Designing a minibinder against a ubiquinol-cytochrome C chaperone

The starting design is a helical minibinder of 85 residues that lies along the helices of its target, a ubiquinol-cytochrome C chaperone from Sphingomonadaceae. All structures and outcomes here are model-based predictions, untested by experiment.

Target sequence: MRSIMAMVRPRRNDSAALYAALVAEARQRGWYLDGGVPDTLDGRFSVLSTVVAIAILRLESGGEEAVRSSVSLTESFIADMDVQMREEGFSDTSLGKQVRHMVGALATKVDRWRTTIAADGSWDESVAASIERGDHATEASSTFAAESLRRLHESLGGASDAAVIAGKFR

Starting binder: MDPSYREALEIMKESADAEEALRRLEEAARRNPDFGRSFTRLYFESLLLLFDLEEAGEAEGLAPYDFADLAEVFQYVLDRRRRRR

In silico complex, binder last:
Amino acid sequence: MRSIMAMVRPRRNDSAALYAALVAEARQRGWYLDGGVPDTLDGRFSVLSTVVAIAILRLESGGEEAVRSSVSLTESFIADMDVQMREEGFSDTSLGKQVRHMVGALATKVDRWRTTIAADGSWDESVAASIERGDHATEASSTFAAESLRRLHESLGGASDAAVIAGKFR
Amino acid sequence: MDPSYREALEIMKESADAEEALRRLEEAARRNPDFGRSFTRLYFESLLLLFDLEEAGEAEGLAPYDFADLAEVFQYVLDRRRRRR
């Protein structure tokens, strides 16, 4: 049974601006033109979930407000995935399984990129594991994707917790 | 086991309700810079387990997306793990 506090406490979606900024990043045409990502549901998901994972990692290294915002960001991601799957025609019976898969993929990416960002290693393997490659992809496509994610990581790291939460990190 | 992760687990076990758990998790985050990593790990593991419980028909009445509800899910999951040891 849901607790009275959960029912009374107003939900705060203080990561809505952040999520919108991350969606805007994932929609940059460069991913699909220069990054070699197919402009399909799977391709778009691979970019968005990777971008969100890097933002979650930024928030988890911040103060208490940033950590709380990572939950709200994840909730925004889940809500958006639910809407997109319904628009793709998934039934209520298959929707939960698909959303569970997407959340699992996000969690896996958070773990992978935590290691990648912390290590003095190449990002190439993590890009290959995280970002979908289309038939038009070249060797330069992986370099473009790695550079784009590095710029995002640096922008997030260079902004205050408050700026990140407000979506003001580029 | 990561000490920050252990602290988060103890908060979930000891709290009487979601309000107390939330307050204590926020306090732990304030004083421990590693707590965020441990919280994220705990959050995703519990969220995925909630989805698995839903599939098995064992999570009626819980909403996996509400932080307060998630604290209750953490407690439920921890209690089940202890019974299985």

The binder's third helix sets Phe39, Tyr43, Phe44, Leu47, Leu48 and Phe51 against a largely nonpolar target surface that includes Val67, Val71, Thr74, Val99 and Val103. On the second helix, Glu26 forms salt bridges with target Arg9 and Arg68, and Arg30 with target Glu64. Mutations are always made in the binder, and each design is compared with the current lead, initially this one.

Problem: What happens with Glu26Pro, Arg37Lys, Leu48Thr and Glu72Ile?

Solution: The design ranks far lower, with no reliable binding pose. Proline cannot make Glu26's salt bridges and may distort the helix, while threonine offers less nonpolar surface than Leu48 does to target Val103. Either could contribute.

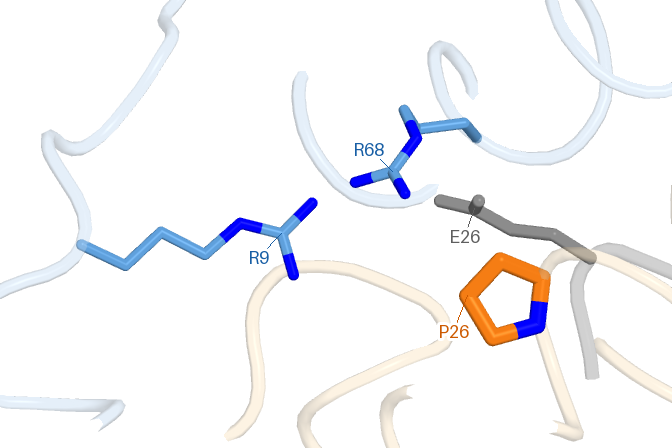
Glu26Pro, overlaid on the earlier pose, near target Arg9 and Arg68, with the old side chain gray, the new one orange and target residues blue. In every panel, a dashed line is a polar contact in that particular model; the text goes by what most predictions agree on, which may be fewer bonds.

Problem: How do Tyr43Arg, Leu48Ile, Phe51Leu and Gly61Glu fare?

Solution: They bring a large predicted loss, and placement becomes uncertain. Arginine puts a charge where Tyr43 meets target Val71 and Thr74, plausibly a poor match. The side chains at 48 and 51, both against target Val103, change shape too.

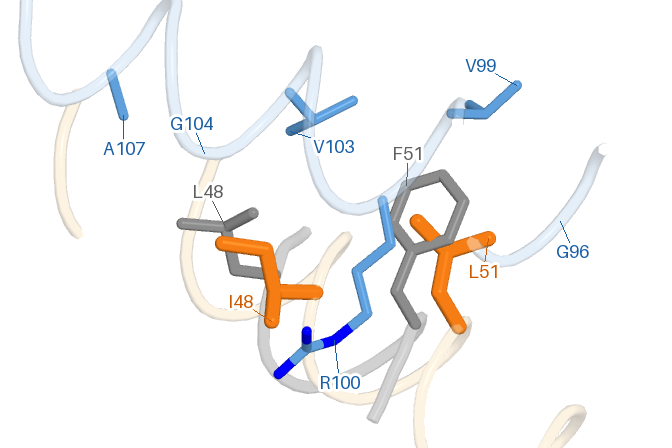
Phe51Leu and Leu48Ile beside target Val99, Arg100, Val103 and Gly104.

Problem: What follows from Glu26Ile, Arg30Ala and Tyr43Phe?

Solution: This design ranks higher and becomes the current lead. Giving up the salt bridges, Ile26 packs against target Glu64, Val67 and Arg68, and Ala30 against Gly63 and Glu64. Phe43 keeps tyrosine's partners without its hydroxyl. Nonpolar packing may serve better here than exposed charge pairs, although the pose also shifts and binder Arg41 pairs with target Asp111.

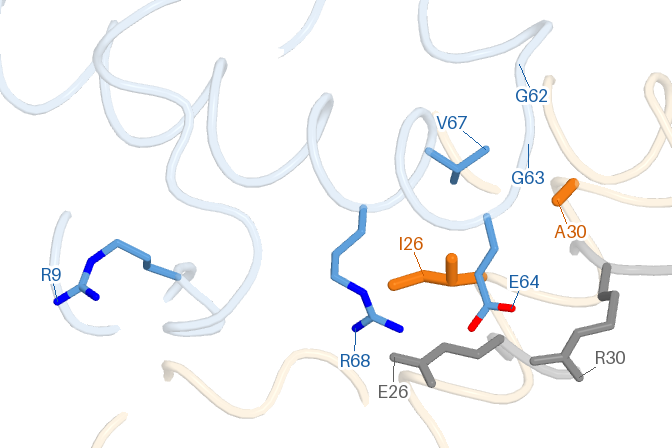
Glu26Ile and Arg30Ala near target Gly63, Glu64, Val67 and Arg68.

Problem: What do Leu22His, Arg23His and Leu48Met do?

Solution: They are predicted to destabilize the complex. Both histidines only graze target Arg68, and Met48 keeps leucine's partners, target Arg100, Val103 and Gly104. The pose moves, but the contacts offer no clear explanation.

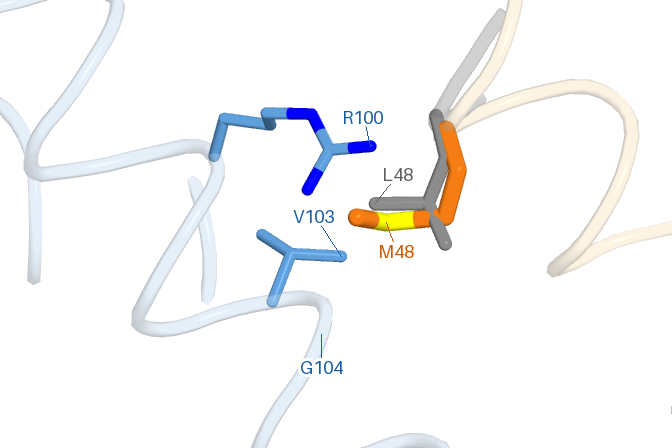
Leu48Met against target Arg100, Val103 and Gly104.

Problem: Where do Glu27Met, Phe43Asp, Asp52Asn and Ala63Arg leave the design?

Solution: It ranks far lower and has no dependable pose. Aspartate, like arginine earlier, brings charge to the nonpolar contact at 43. Asparagine also cannot keep Asp52's salt bridge with target Arg100, so the blame may be shared.

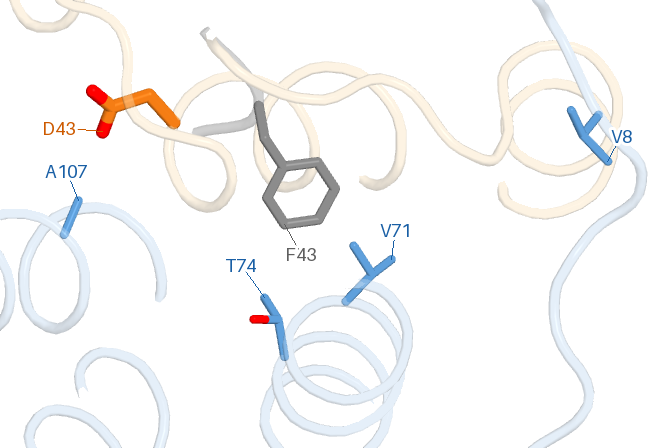
Phe43Asp near target Val71 and Thr74.

Problem: What is the effect of Arg37Glu and Leu62Tyr?

Solution: The pair is predicted to be tolerated, and the lead stays. Position 37 rests against target Arg114 with either charge, suggesting that charge matters little there. Position 62 has no lasting target contact before or after.

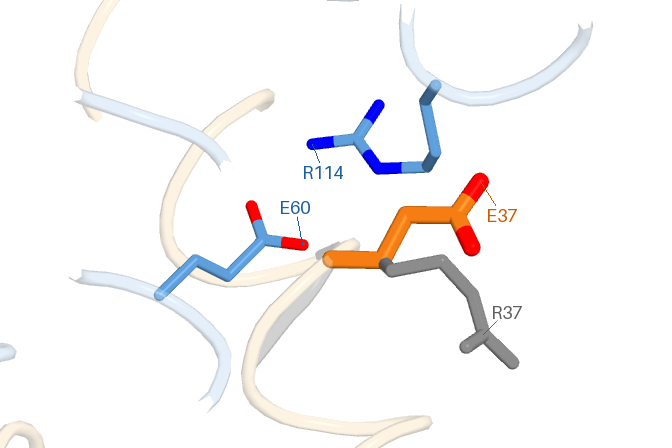
Arg37Glu near target Glu60 and Arg114.

Problem: How does the binder respond to Ala18Gly, Pro64Ser, Phe67Asn and Leu70Gly?

Solution: A large predicted gain makes this the current lead. The old side chains hardly engage the target, and among the replacements only Gly70 brushes it, at Val71 and Glu75. The pose shifts, and binder Arg41 leaves target Asp111 and Arg114. A more flexible loop and less bulk at 70 may let the binder settle differently, but the contacts do not establish why it improves.

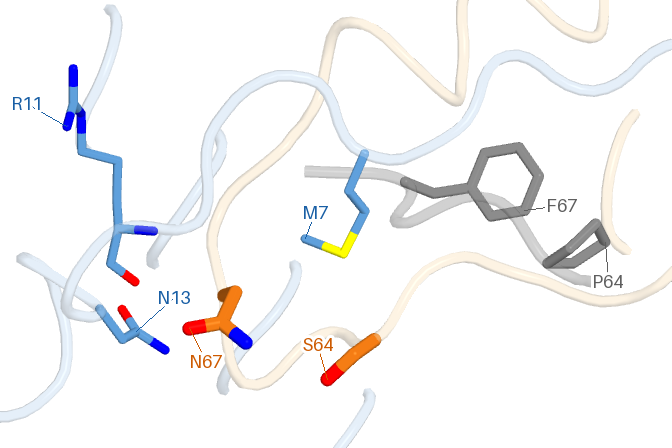
Phe67Asn and Pro64Ser, with the old binder overlaid on the new pose, near target Met7, Arg11 and Asn13.

Problem: What comes of Glu19Leu, Leu53Pro and Arg83Gln?

Solution: They are predicted to be severely damaging, leaving no trustworthy pose. None of these positions holds a steady target contact in the lead. Proline at 53 may disrupt the third helix, which carries much of the interface.

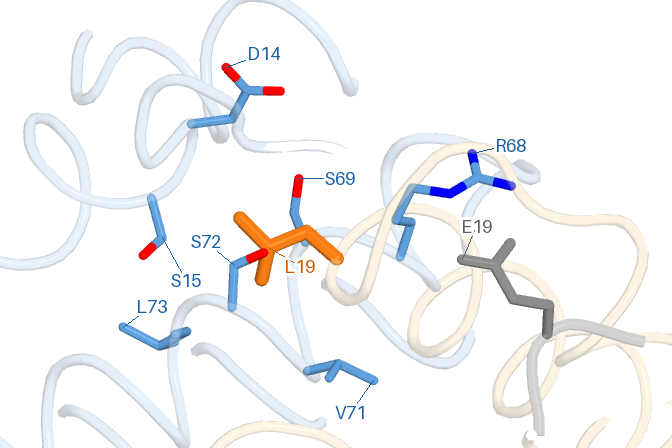
Glu19Leu, overlaid on the earlier pose, near target Arg68, Ser69 and Ser72.

Problem: How do Tyr65Ala and Asp66Arg affect the complex?

Solution: They are predicted to stabilize it and are carried forward into the current lead. Ala65 gives up tyrosine's packing on target Ile78. As the pose shifts, Arg66 forms a salt bridge with target Asp82 and lies against Leu95 and Val99, whereas Asp66 had no steady partner in the preceding lead. Arginine's long chain and positive tip seem to suit this site, despite nearby target Arg86.

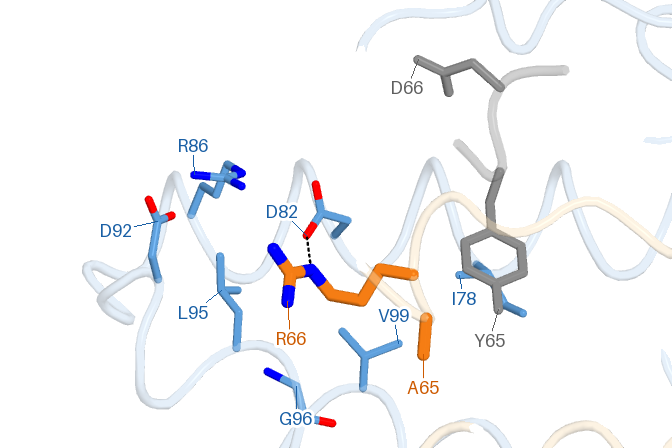
Asp66Arg and Tyr65Ala, with the old binder overlaid on the new pose, near target Ile78, Asp82, Arg86, Leu95 and Val99.

Problem: What happens with Arg37Gln, Phe51Ile and Glu72Ser?

Solution: The design ranks lower. Gln37 still meets target Arg114, and position 72 remains uninvolved. Ile51 keeps target Arg100 and Val103 but loses Val99, perhaps lacking the ring's reach. Binder Arg66 also leaves Val99, and binder Glu55 trades its salt bridge with target Lys97 for a hydrogen bond to that residue's backbone.

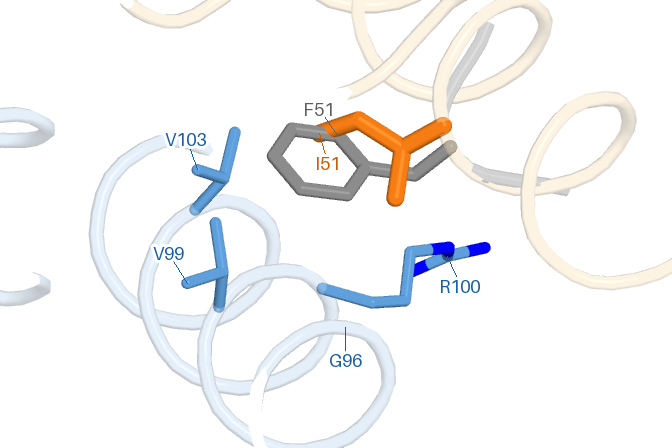
Phe51Ile beside target Val99, Arg100 and Val103.

Problem: What do Gly61Lys and Asp69Gln bring?

Solution: The result is a predicted loss. Lys61 finds no steady partner, while Gln69 packs against target Glu75, which aspartate only grazed. Binder Phe44 also gains target Val110, so the contacts do not account for the decline.

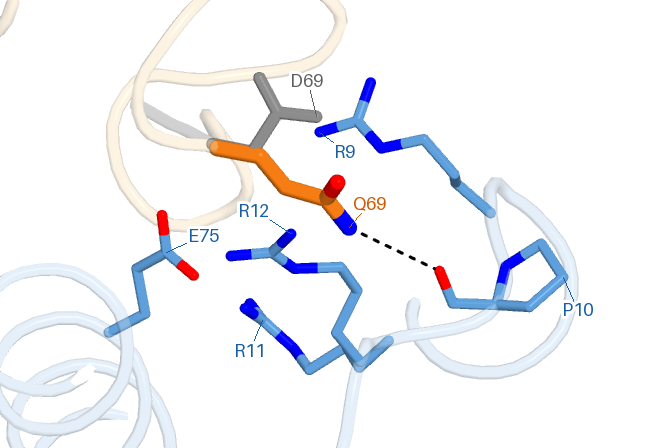
Asp69Gln near target Arg11 and Glu75.

Problem: How do Phe43Ile, Arg66Tyr and Asp69Glu compare with the lead?

Solution: They rank far lower. Ile43 keeps target Val71 but loses Thr74, Tyr66 retains none of arginine's contacts, and Glu69 brings its negative charge close to target Glu75. In the shifted pose, binder Leu47 and Phe51 both lose target Val103. Several weaknesses probably add up.

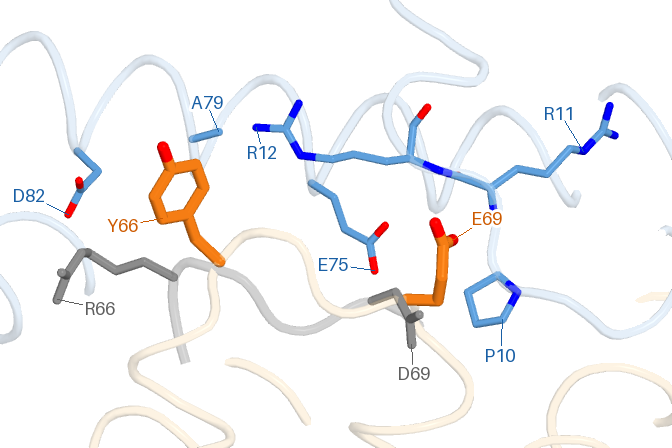
Arg66Tyr and Asp69Glu, with the old binder overlaid on the new pose, near target Arg11, Glu75 and Asp82.

Problem: What follows from Leu48Tyr and Ala63Tyr?

Solution: The predicted loss is large. Tyr48 keeps target Val103 but loses Arg100 and Gly104, while position 63 stays out of contact. The pose shifts and binder Phe44 loses target Ile56, suggesting that the ring fits poorly where leucine lay close to the target helix.

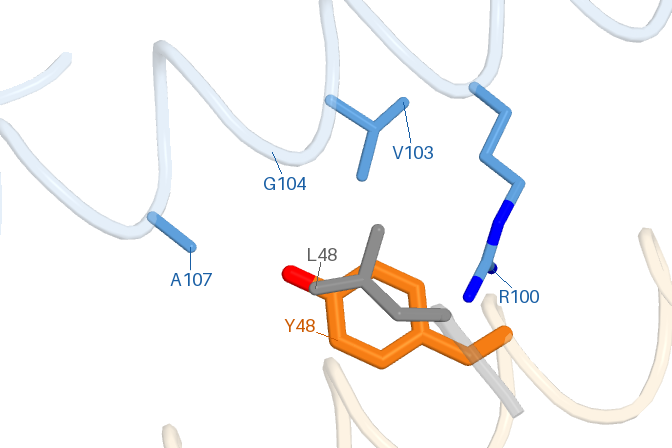
Leu48Tyr near target Arg100, Val103 and Gly104.

Problem: What is the effect of Phe44Leu and Asn67Gln?

Solution: The ranking is essentially unchanged, and the lead stays. Phe44 reaches target Ile56, Thr74, Val103, Leu106 and Ala107, whereas Leu44 keeps only Ala107. Position 67 stays uninvolved. Evidently a well-connected residue need not be indispensable.

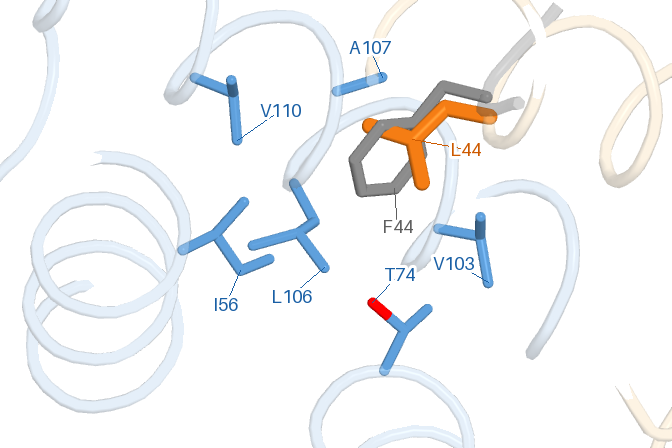
Phe44Leu near target Ile56, Thr74, Val103, Leu106 and Ala107.

Problem: How do Gly36Arg and Phe44Met fare?

Solution: Together they are predicted to be damaging. Arg36 adds hydrogen bonds to the backbone of target Glu60 and Ser61, while Met44 keeps only target Thr74 and Ala107. Since leucine was tolerated, reduced packing at 44 is an incomplete explanation. Binder Glu55 also loses its salt bridge with target Lys97, which may contribute.

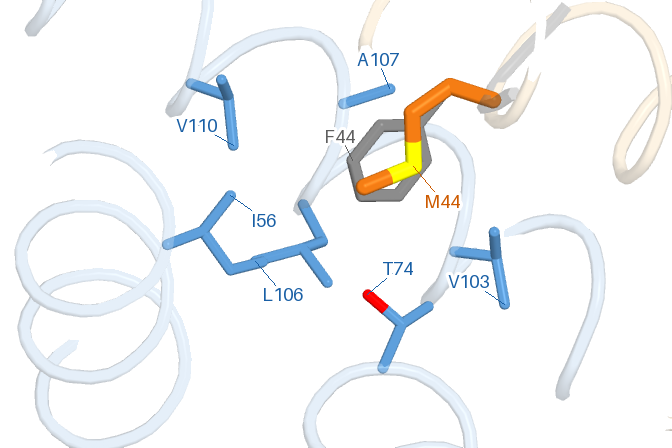
Phe44Met near target Ile56, Thr74, Val103 and Ala107.

Problem: What do Arg37Pro, Arg66Asp and Asn67Phe do?

Solution: They are predicted to destabilize the complex. Pro37 touches target Glu60 and Arg114, and Phe67 finds no steady partner. As the pose moves, Asp66 merely brushes target Arg9, forfeiting arginine's salt bridge and packing, a likely cost. The pairing of binder Glu55 with target Lys97 also breaks.

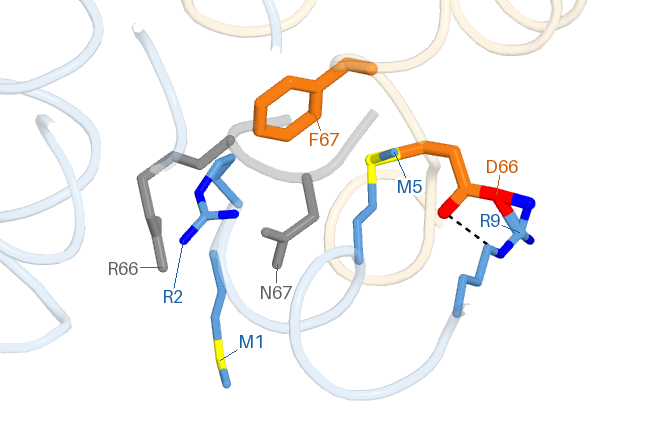
Arg66Asp and Asn67Phe, with the old binder overlaid on the new pose, near target Arg2, Met5 and Arg9.

Problem: Where do Ile26Met, Phe39Ile and Tyr76Lys leave the design?

Solution: It ranks far lower and cannot be placed reliably. In the lead, Ile26 and Phe39 both cover target Val67, so reshaping them together may undo that patch. Tyr76 has no steady target contact but could support the binder's fold.

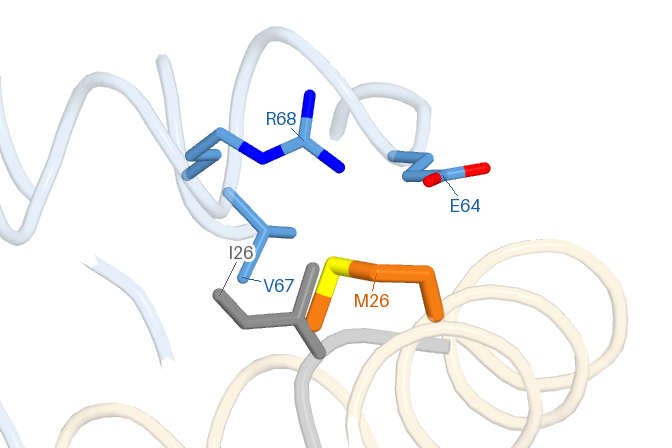
Ile26Met beside target Glu64, Val67 and Arg68.

Problem: What comes of Arg66Glu and Asn67Phe?

Solution: This design ranks lower. The pose shifts, Glu66 only grazes target Arg2, and Phe67 remains unengaged. An acid is a poor partner for target Asp82, although both designs that swap Arg66 for an acid also carry Phe67, so the effects cannot be separated.

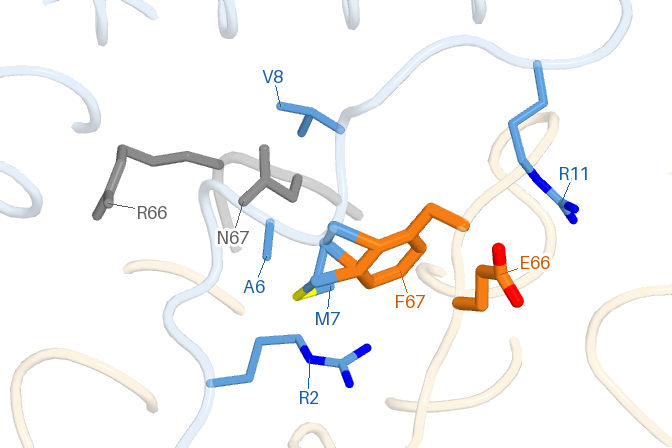
Arg66Glu and Asn67Phe, with the old binder overlaid on the new pose, near target Arg2 and Arg11.

The best design overall ranks far higher than the start and has a confidently predicted interface. It carries Ala18Gly, Glu26Ile, Arg30Ala, Tyr43Phe, Pro64Ser, Tyr65Ala, Asp66Arg, Phe67Asn and Leu70Gly.

Final binder: MDPSYREALEIMKESADGEEALRRLIEAAARNPDFGRSFTRLFFESLLLLFDLEEAGEAEGLASARNADGAEVFQYVLDRRRRRR

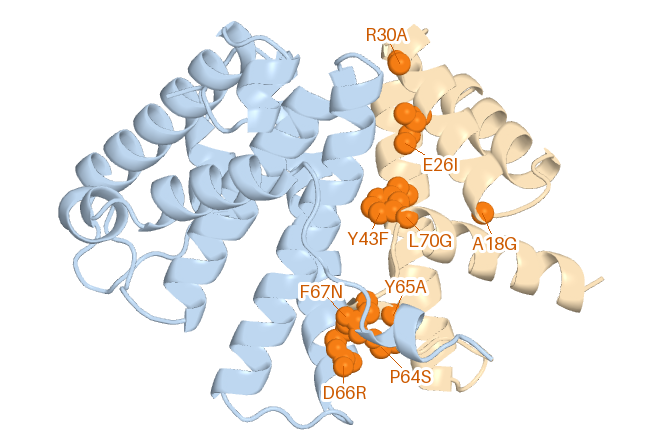
The final complex, target pale blue and binder pale orange, with side chains that differ from the start as orange spheres.

The predictions favor a nonpolar face on the binder's third helix: Phe39 and Phe43 over target Val71, and Leu47, Leu48 and Phe51 around target Val103, with phenylalanine or leucine at 44. They also favor Ile26 and a small Ala30 near target Glu64, and small or polar residues at binder positions 64, 65, 67 and 70. Around this core, binder Arg66 pairs with target Asp82, Asp52 with target Arg100, and Glu55 with target Lys97, while the backbone of binder Gly70 hydrogen-bonds to target Glu75.

They disfavor charge at binder position 43, replacing Leu48 or Arg66, shrinking Phe51, and proline in the contacting helices. Because every design changes several residues at once, these preferences are inferences from combinations.